# Edits to a nanobody against a chagasin-domain inhibitor protein

The target is a proteinase inhibitor I42 chagasin domain-containing protein from Betaproteobacteria, and the binder is a nanobody (VHH). The site poses a mixed chemical problem. Nonpolar side chains such as Leu70, Ile81 and Met110 favor burial against similar surfaces, arginines such as Arg72 and Arg108 bring positive charge, and small residues such as Gly75 and Ala76 offer little side chain to hold. A binder must therefore combine nonpolar contact with well-placed polar groups.

All structures here are models, and every effect on binding was computed from how a structure prediction model rated the interface, not measured. Whether any of these designs really binds is unknown. Residues are numbered sequentially along each chain, not by an antibody scheme.

Target sequence: MSPSRALAVALTALAVAACSSNPAADPWNRAPIVRNTDASIEGRSETVKRGDTLAVHLESNPSTGYRWELTRLAGAAVAQIGIPDYQPETAAGVPRIGAPGHTTFRFRAMQPGTSSIELALRRPWETGVAPAKTVRFEISVP

Starting binder sequence: QVQLVESGGGLVQPGRSLRLSCAASGYTIRYMAIAWYRQAPGKQRELVASIFNDGSTDYADSVKGRFTISRDNGKNTVYLQMNSLKPEDTAVYYCNVITEDYWGQGTQVTVSS

This is the structural model for those sequences.
Amino acid sequence: MSPSRALAVALTALAVAACSSNPAADPWNRAPIVRNTDASIEGRSETVKRGDTLAVHLESNPSTGYRWELTRLAGAAVAQIGIPDYQPETAAGVPRIGAPGHTTFRFRAMQPGTSSIELALRRPWETGVAPAKTVRFEISVP
Amino acid sequence: QVQLVESGGGLVQPGRSLRLSCAASGYTIRYMAIAWYRQAPGKQRELVASIFNDGSTDYADSVKGRFTISRDNGKNTVYLQMNSLKPEDTAVYYCNVITEDYWGQGTQVTVSS
């Protein structure tokens, strides 16, 4: 199923002259919803509507050399969007020295189906070493 | 963090071909959906072609059958093969991760006699 269906575009033609989306008409023409989760998603399947984003916030302390990595994404239901971003514990306020922050991975639901994701905490230079932590989950797109 | 650099544009006659490259550095694009966009002077940027992490593709109607998007994960690069170029294909071409609001310098394509 393609997001560029002519029928959906025709239904939104009267709403906005220059805008490519209309949240009332179809999933691609509504404001995307960002759903937030964390490591508690381990072993679970999260349902995300097409056009929405799942944001996975993982505790992270880059000063240790450990980085969260996306090591597996199976299936075509979602795609990673953007690069993982790190936010210190207090990005808009007073930073807390030595406290861990969070690294966020974002996945956009692209088409119906299921994708399986593995995120792994490791040092990039340690090849052949098991990750310190993993988070494995599924995203289901209706 | 990730830098996407477009190249391969130029001035060509109608009916000719060009191949654009979108080279990524700083992060792997293996699991990302990448698209080419274009912006002609005085017009809004429009989506041209998309390639998804499983290799599936989608195209704007105006370029179907003439343009082919592809990716080489080993080179961390996405390509746009543009055949049978027309004057209306004249634009600055950009690549980006789908839904991101990051835009590089782009690469100019001019199709003119």
């Amino acid at each position: 199923m393609s997001p560029s269906r002519a029928l959906a575009v025709a239904l939104t033609a009267l709403a906005v002259a220059a805008c490519s989306s209309n949240p009332a008409a179809d999933p691609w023409n509504r404001a995307p919803i960002v759903r937030n989760t964390d490591a508690s998603i381990e072993g679970r399947s999260e349902t995300v509507k097409r056009g929405d984003t799942l944001a996975v916030h993982l505790e992270s302390n880059p000063s240790t050399g450990y980085r969260w990595e996306l090591t597996r994404l199976a299936g075509a239901a979602v795609a990673q969007i953007g690069i993982p971003d790190y936010q210190p514990e207090t990005a808009a306020g007073v930073p807390r020295i030595g406290a861990p922050g969070h690294t966020t991975f974002r996945f956009r639901a692209m088409q119906p189906g299921t994708s399986s994701i593995e995120l792994a905490l490791r040092r990039p230079w340690e090849t052949g070493v098991a990750p310190a932590k993993t988070v494995r989950f599924e995203i289901s797109v209706p | 963090q990730v830098q996407l650099v477009e190249s391969g544009g130029g001035l060509v006659q109608p009916g000719r071909s060009l191949r654009l490259s979108c080279a990524a550095s700083g992060y792997t694009i293996r699991y990302m959906a990448i698209a080419w966009y274009r912006q002609a002077p005085g017009k809004q940027r429009e989506l041209v072609a998309s390639i998804f992490n499983d290799g599936s593709t989608d195209y704007a109607d105006s370029v179907k059958g003439r343009f082919t998007i592809s990716r080489d994960n080993g080179k961390n690069t996405v390509y746009l093969q543009m055949n049978s170029l027309k004057p209306e294909d004249t634009a600055v071409y950009y690549c980006n991760v789908i839904t991101e609001d990051y835009w590089g310098q782009g690469t100019q394509v001019t199709v003119s006699s």

The starting design was the first working design, the one each edit is compared with.

## 1. Asp54→Met + Val97→Asn + Glu100→Trp

In the binder, Asp54 (CDR2) rested on target Ala76, Val97 (CDR3) lay against target Ile81, and the Glu100 side chain (CDR3) hydrogen-bonded to the backbone of target Gly82. Evaluated together, these edits gave a binder predicted to bind far more weakly than the working design, which was kept. The model settled on no reliable placement, so there were no new contacts to read. Putting polar Asn where Val had met a nonpolar residue may have contributed.

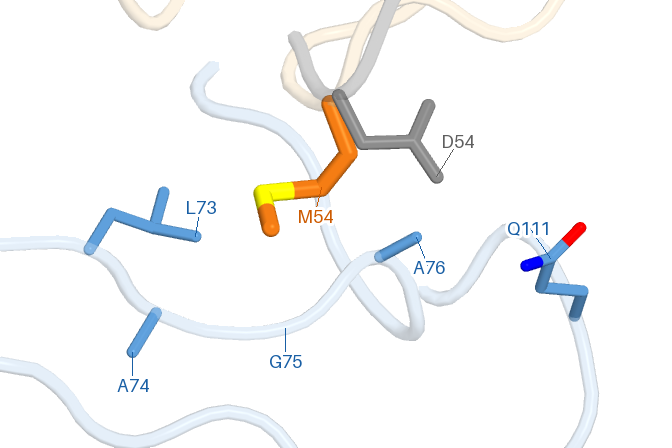
Asp54→Met near target Leu73, Gly75, Ala76 and Gln111, with the variant laid onto the earlier pose; old side chain gray, new one orange, target residues blue. Only one of the repeated predictions is pictured each time, with dashes for its possible hydrogen bonds; a bond that most other predictions lack is treated as absent in the text.

## 2. Tyr31→Phe + Ile34→Met + Asp54→Gly

Binder Tyr31 (CDR1) touched target Leu70, Thr71, Arg72 and Leu73. Its side chain hydrogen-bonded to the Thr71 backbone, and its own backbone paired with that of Gln80. Ile34 (CDR1) had no steady target contact; Asp54 met Ala76. The three edits together were predicted to lower affinity greatly, and the working design stood. No dependable interface emerged. Gly has no side chain to offer Ala76, which may be part of the loss, but the edits cannot be separated.

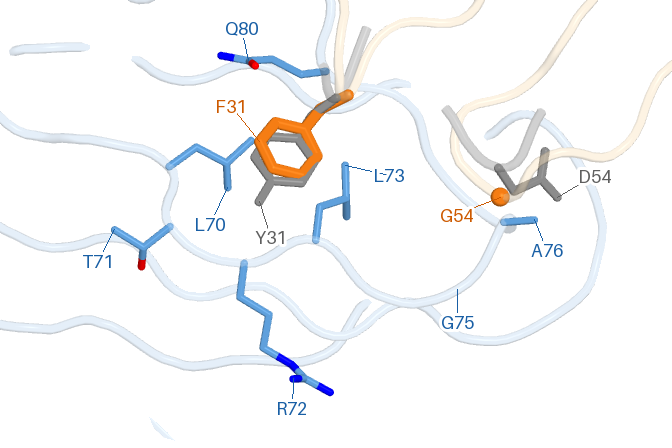
Tyr31→Phe and Asp54→Gly, with target Leu70, Thr71, Arg72, Leu73, Ala76 and Gln80.

## 3. Asp54→Arg + Asp58→Asn + Thr99→Ser

Here Asp54 again started against target Ala76, Asp58 (CDR2) had no steady contact, and Thr99 (CDR3) lay against target Arg108. As a set, the edits were a severe predicted downgrade to binding and were not carried forward. The modelled pose could not be trusted at any of the three positions. One possible factor is that Arg placed a charged group where the contact had been with small, nonpolar Ala76.

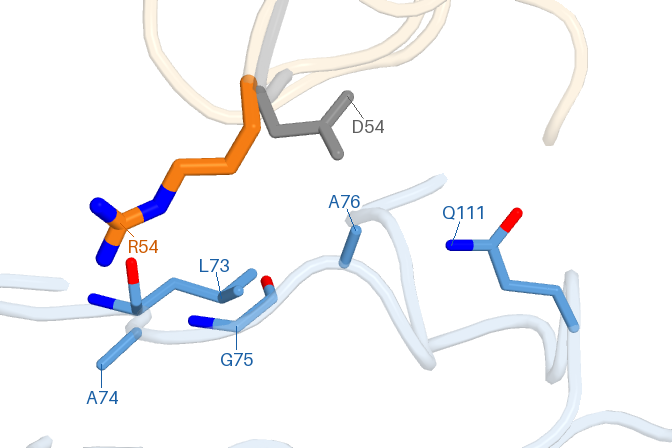
Asp54→Arg near target Leu73, Gly75, Ala76 and Gln111, with the variant laid onto the earlier pose.

## 4. Tyr27→Glu + Tyr31→Val + Asp58→Pro

Binder Tyr27 (CDR1) hydrogen-bonded to target Gln80 and also lay against Ile83 and Pro84. Tyr31 held its contacts along target Leu70 to Leu73 and at Gln80, while Asp58 touched nothing steadily. Predicted affinity after the edits stood far below that of the working design, which remained in place. The new side chains had no reliably modelled contacts. A charged Glu is a poor match for Ile83 and Pro84, a plausible contributor.

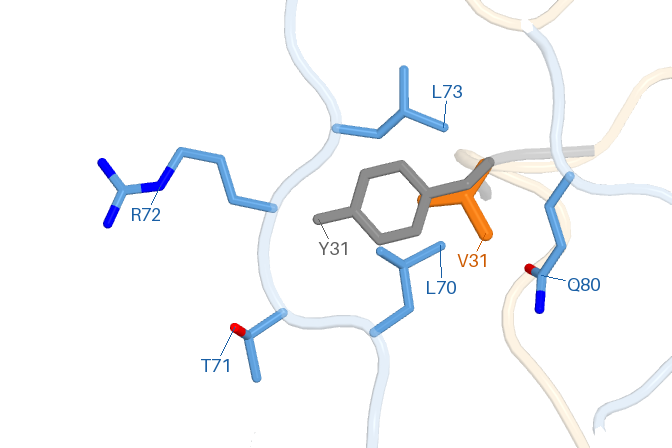
Tyr31→Val beside target Leu70, Thr71, Arg72, Leu73 and Gln80, with the variant laid onto the earlier pose.

## 5. Tyr27→Arg + Asp54→Glu + Asp58→Glu

The starting contacts were those of Tyr27 with target Gln80, Ile83 and Pro84, and of Asp54 with Ala76; Asp58 had none that was steady. Modelling suggested that the edited binder lost much of its affinity for the target, so the edits were dropped. Again the complex was not placed with confidence. Arg, like Glu in the previous step, put charge where an aromatic ring had met nonpolar residues, which may have hurt.

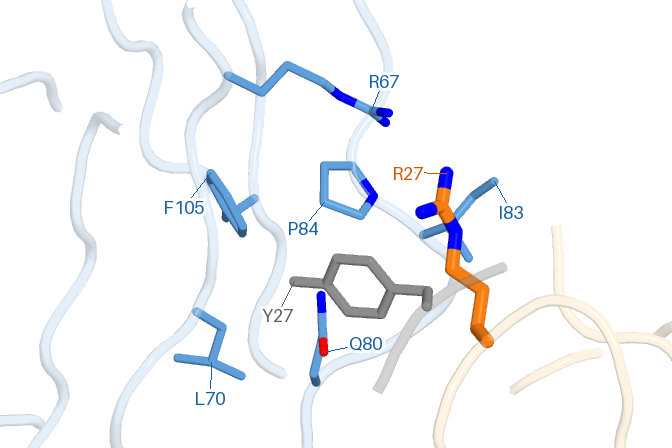
Tyr27→Arg, with target Arg67, Leu70, Gln80, Ile83, Pro84 and Phe105.

## 6. Glu100→Thr

This single edit replaced the binder side chain that hydrogen-bonded to the backbone of target Gly82. The resulting binder was predicted to bind more weakly than the working design, which was retained. Thr100 had no contact that could be modelled reliably. With nothing else changed, the loss belongs to this position; a likely reason is that the shorter, uncharged Thr could not replace the carboxylate's interaction.

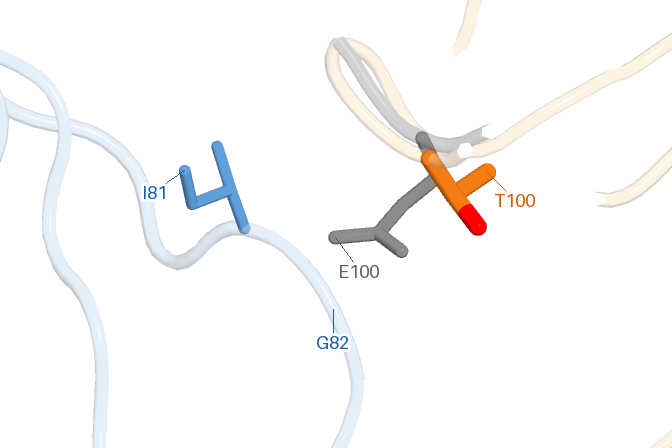
Glu100→Thr near target Ile81 and Gly82, with the variant laid onto the earlier pose.

## 7. Met32→Tyr + Asn53→Glu + Ile98→Phe

Binder Met32 (CDR1) lay against target Gln80, the Asn53 side chain (CDR2) hydrogen-bonded to the backbone of Val78, and Ile98 (CDR3) made only marginal contact with Ile81. The predicted effect of the combined edits was a large drop in affinity, leaving the working design as it was. No firm new contacts could be assigned. Losing the neutral amide of Asn53 may have mattered.

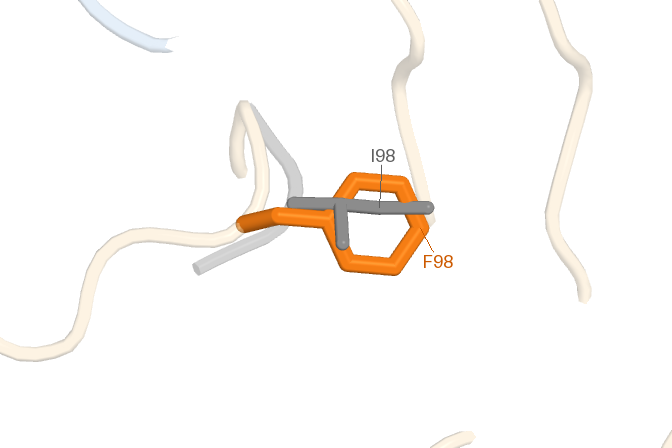
Ile98→Phe, with the variant laid onto the earlier pose and no target residue close enough to be drawn.

## 8. Tyr31→His + Met32→Arg + Ile98→Asn

The edits replaced Tyr31, with its broad contacts from target Leu70 to Leu73 and at Gln80; Met32, which met Gln80; and Ile98, which grazed Ile81. Together they amounted to a steep predicted downgrade and were not kept. The model offered no trustworthy arrangement for the new residues. The contacts do not show which edit was most costly.

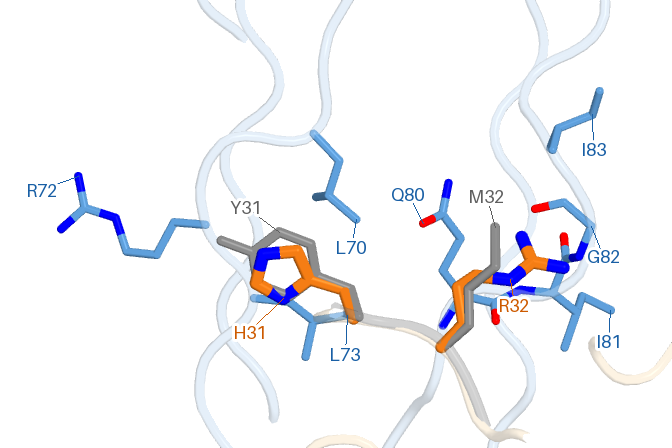
Tyr31→His and Met32→Arg, with target Leu70, Arg72, Leu73, Gln80, Ile81 and Ile83, and the variant laid onto the earlier pose.

## 9. Ala33→Trp + Phe52→Trp + Asn53→Leu

Binder Ala33 (CDR1) made slight contact with target Ala79, Gln80 and Met110. Phe52 (CDR2) lay against Met110, and the Asn53 side chain hydrogen-bonded to the Val78 backbone. Predicted affinity fell far below that of the working design, which continued unchanged. No settled interface was found. Leu cannot form the side-chain hydrogen bond that Asn53 had made, a likely part of the loss.

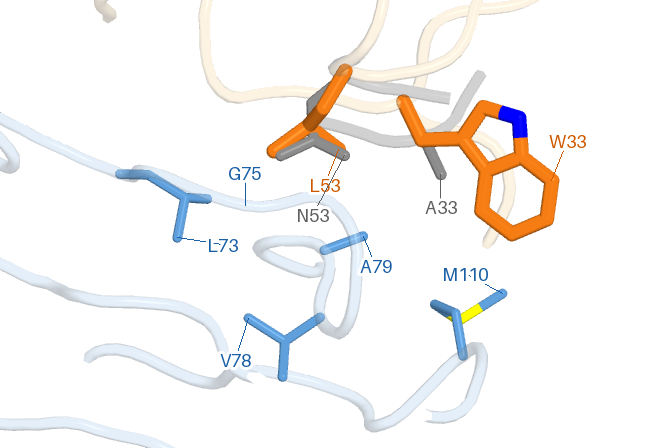
Ala33→Trp and Asn53→Leu, with target Leu73, Gly75, Val78, Ala79 and Met110.

## 10. Tyr31→Glu + Asp54→Met + Thr99→Phe

Tyr31 spanned target Leu70 to Leu73 and bonded at Thr71 and Gln80, Asp54 met Ala76, and Thr99 lay against Arg108. With all three replaced, modelling suggested that the binder lost affinity heavily, and the working design was not updated. The predicted pose was too uncertain to yield contacts. Negative charge beside Leu70 and Leu73 is unfavorable, which may explain some of the loss.

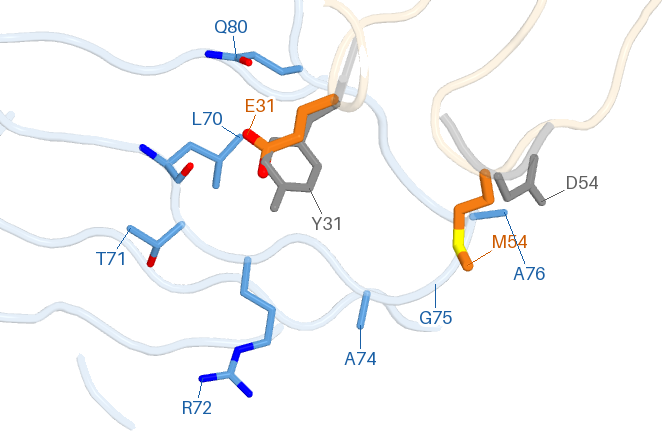
Tyr31→Glu and Asp54→Met, with target Leu70, Thr71, Arg72, Ala76 and Gln80, and the variant laid onto the earlier pose.

## 11. Tyr31→Met + Asn53→His + Asp58→Ser

Before the edits, Tyr31 had its full set of target contacts, Asn53 reached the Val78 backbone through its side chain, and Asp58 had no steady partner. The new binder was predicted to bind much more weakly than the working design, which was kept. Its contacts could not be resolved with confidence. Loss of the Asn53 amide is again a possible factor, though not an isolated one.

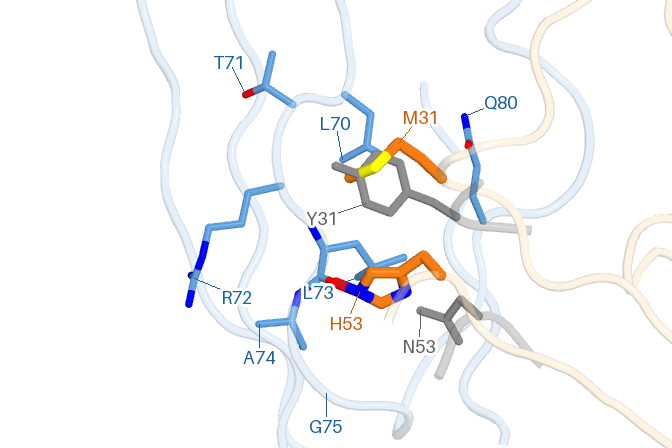
Tyr31→Met and Asn53→His, with target Leu70, Thr71, Arg72, Leu73, Gly75 and Gln80.

## 12. Tyr27→Arg + Tyr31→Asn + Glu100→His

These edits removed Tyr27 from target Gln80, Ile83 and Pro84, Tyr31 from the Leu70 to Leu73 stretch and Gln80, and Glu100 from the Gly82 backbone. The set was predicted to lower affinity sharply and was set aside. No reliable replacement contacts appeared. Small, polar Asn is a weak partner for Leu70 and Leu73, one likely contributor.

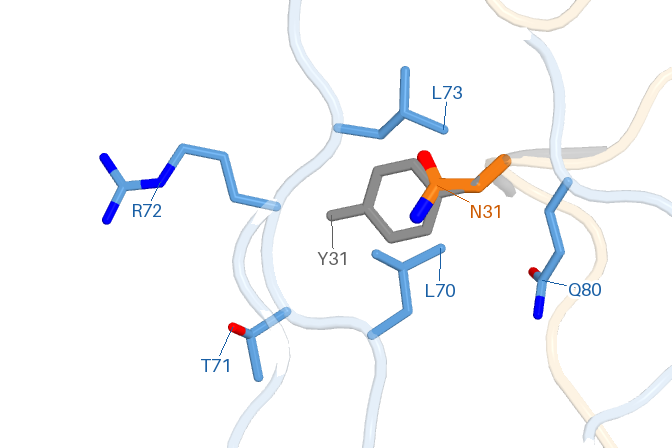
Tyr31→Asn beside target Leu70, Thr71, Arg72, Leu73 and Gln80, with the variant laid onto the earlier pose.

## 13. Tyr31→Leu

Only Tyr31 changed, placing at risk its contacts with target Leu70, Thr71, Arg72 and Leu73, its side-chain bond to the Thr71 backbone and its backbone pairing with Gln80. The edit was a large predicted upgrade to binding, and Leu31 became part of the working design. The pose shifted. Leu31 kept only Leu70 and Arg72, while binder Ala33, Ala35 and Ser50 gained contact with target Trp28. Asp54, Thr99 and Glu100 lost their earlier contacts with Ala76, Arg108 and Gly82. The new contact with Trp28 may have helped, but the contacts do not fully explain so large a gain.

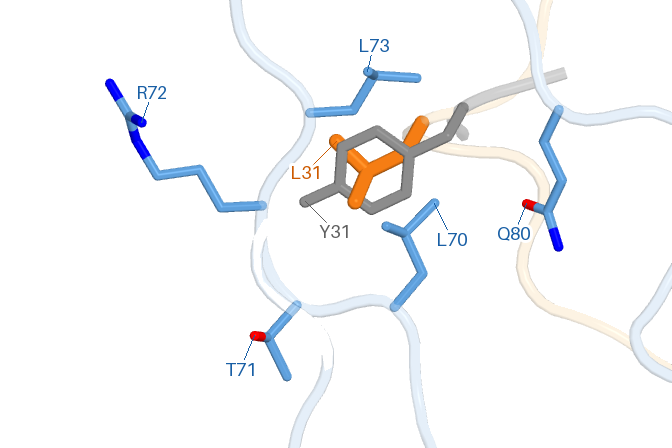
Tyr31→Leu, with target Leu70, Thr71, Arg72, Leu73 and Gln80.

## 14. Leu31→Tyr + Ile98→Tyr + Thr99→Gly

In the shifted pose, Leu31 touched target Leu70 and Arg72. Ile98 lay against Trp28, Ile81, Arg108 and Met110 and paired backbone to backbone with Gly82; Thr99 only grazed Ile81. Predicted affinity after the edits stood above that of the working design, so all three were carried forward. The pose shifted again. Tyr31 regained Leu73, the Thr71 backbone bond and the Gln80 pairing, and Asp54 returned to Ala76. Tyr98 kept Trp28 and Met110, Gly99 made marginal contact, and the Trp28 contacts of Ala33 and Ala35 were lost. The recovered Tyr31 hydrogen bond may have helped, but no single edit can be credited.

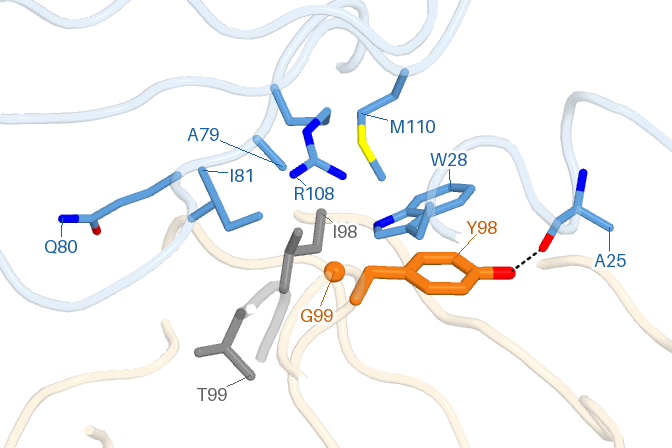
Ile98→Tyr and Thr99→Gly, with target Trp28, Ile81, Arg108 and Met110.

## 15. Tyr31→Asn + Ala33→Ser + Tyr98→Val

Tyr31 now touched target Leu70, Arg72 and Leu73 and bonded at Thr71 and Gln80. Ala33 grazed Ala79 and Met110, and Tyr98 lay against Trp28 and Met110. Modelling suggested that the edited binder lost affinity by a wide margin, so the design from the previous step stood. No contacts could be assigned reliably. As before, small polar Asn was a poor substitute beside the leucines, which may account for part of the result.

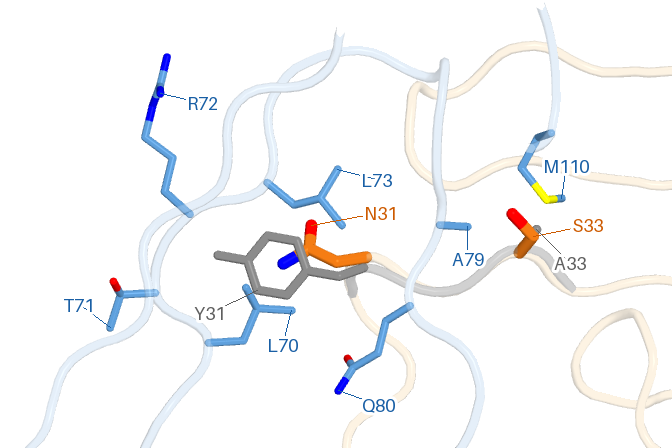
Tyr31→Asn and Ala33→Ser, with target Leu70, Thr71, Arg72, Leu73, Ala79 and Met110, and the variant laid onto the earlier pose.

## 16. Asp54→Trp + Asp58→Leu + Tyr98→Asp

Asp54 met target Ala76, Asp58 had no steady contact, and Tyr98 lay against Trp28 and Met110. With these edits, the binder was predicted to bind more strongly than the working design, and all three were adopted. The pose moved once more. Trp54 spread over Ala76, Ala77, Val78, Met110 and Gln111, and Leu58 reached Leu14. Asp98 met Ile81, paired through its backbone with Gly82 and formed a salt bridge with Arg108. The Asn53 side chain switched its hydrogen bond from the Gly75 backbone to that of Val78. Added nonpolar contact and the opposite charges of Asp98 and Arg108 plausibly contributed, in shares that cannot be separated.

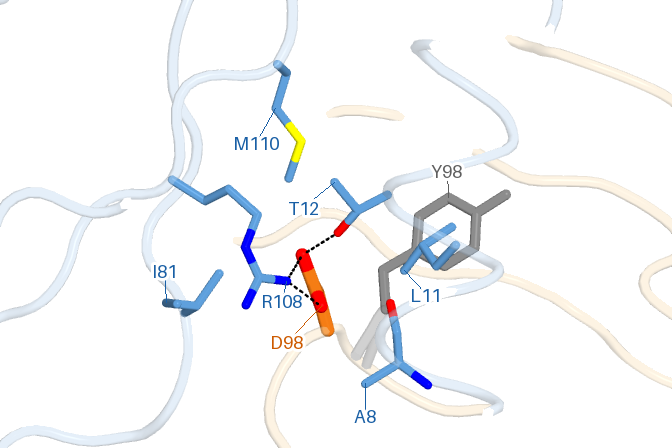
Tyr98→Asp, with target Ala8, Leu11, Ile81, Arg108 and Met110, and the old binder laid onto the new pose.

## 17. Trp54→Arg

This edit alone replaced Trp54, which covered target Ala76, Ala77, Val78, Met110 and Gln111. It was predicted to lower affinity greatly, and Trp54 stayed. Arg54 had no confidently modelled contacts. Since nothing else changed, the loss traces to this position, probably through exchange of a broad aromatic surface for a charged chain at a largely nonpolar patch.

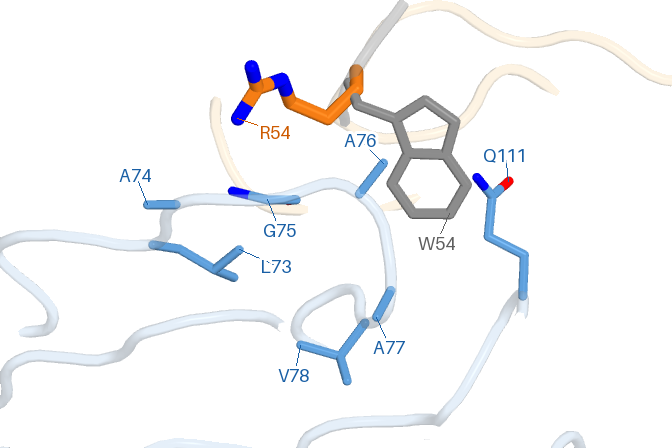
Trp54→Arg, with target Leu73, Gly75, Ala76, Ala77, Val78 and Gln111.

## The final design

The best design overall was the one from step 16, predicted to bind far more strongly than the start. It differs from the start by Asp54→Trp, Asp58→Leu, Ile98→Asp and Thr99→Gly; position 31 is Tyr again.

Final binder sequence: QVQLVESGGGLVQPGRSLRLSCAASGYTIRYMAIAWYRQAPGKQRELVASIFNWGSTLYADSVKGRFTISRDNGKNTVYLQMNSLKPEDTAVYYCNVDGEDYWGQGTQVTVSS

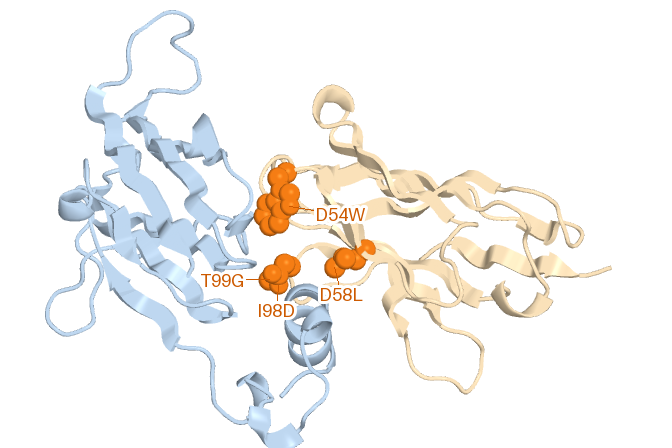
The whole final complex, with the target pale blue, the binder pale orange and the side chains that differ from the start shown as orange spheres.

## What this target wants from a binder

The predictions favor a broad aromatic side chain at position 54, over target Ala76 to Val78, Met110 and Gln111. This is the best-supported lesson, because Trp54→Arg was tested alone. Met, Gly, Arg and Glu also failed there earlier, but always in company.

At position 98, they favor an acid facing Arg108. Tyr also appeared in an improved design, so Asp is not the only option, and neither was tested alone. Leu58, which meets Leu14, likewise arrived in a group.

Position 31 is best served by Tyr in the final pose, with its nonpolar contact and hydrogen bond to the Thr71 backbone. The evidence is mixed, since Leu alone brought a large gain from the start. Polar or charged replacements (Asn, His, Glu) fared badly, though only in combinations.

Tyr27 and Asn53 are worth keeping: the first meets Gln80, Ile83 and Pro84, and the second hydrogen-bonds to the Val78 backbone. Every set that replaced either one lost affinity in the predictions, so charge at 27 and loss of the amide at 53 are best avoided. Glu100 mattered in the starting pose, but it has no listed contact in the final one, so its present value is uncertain.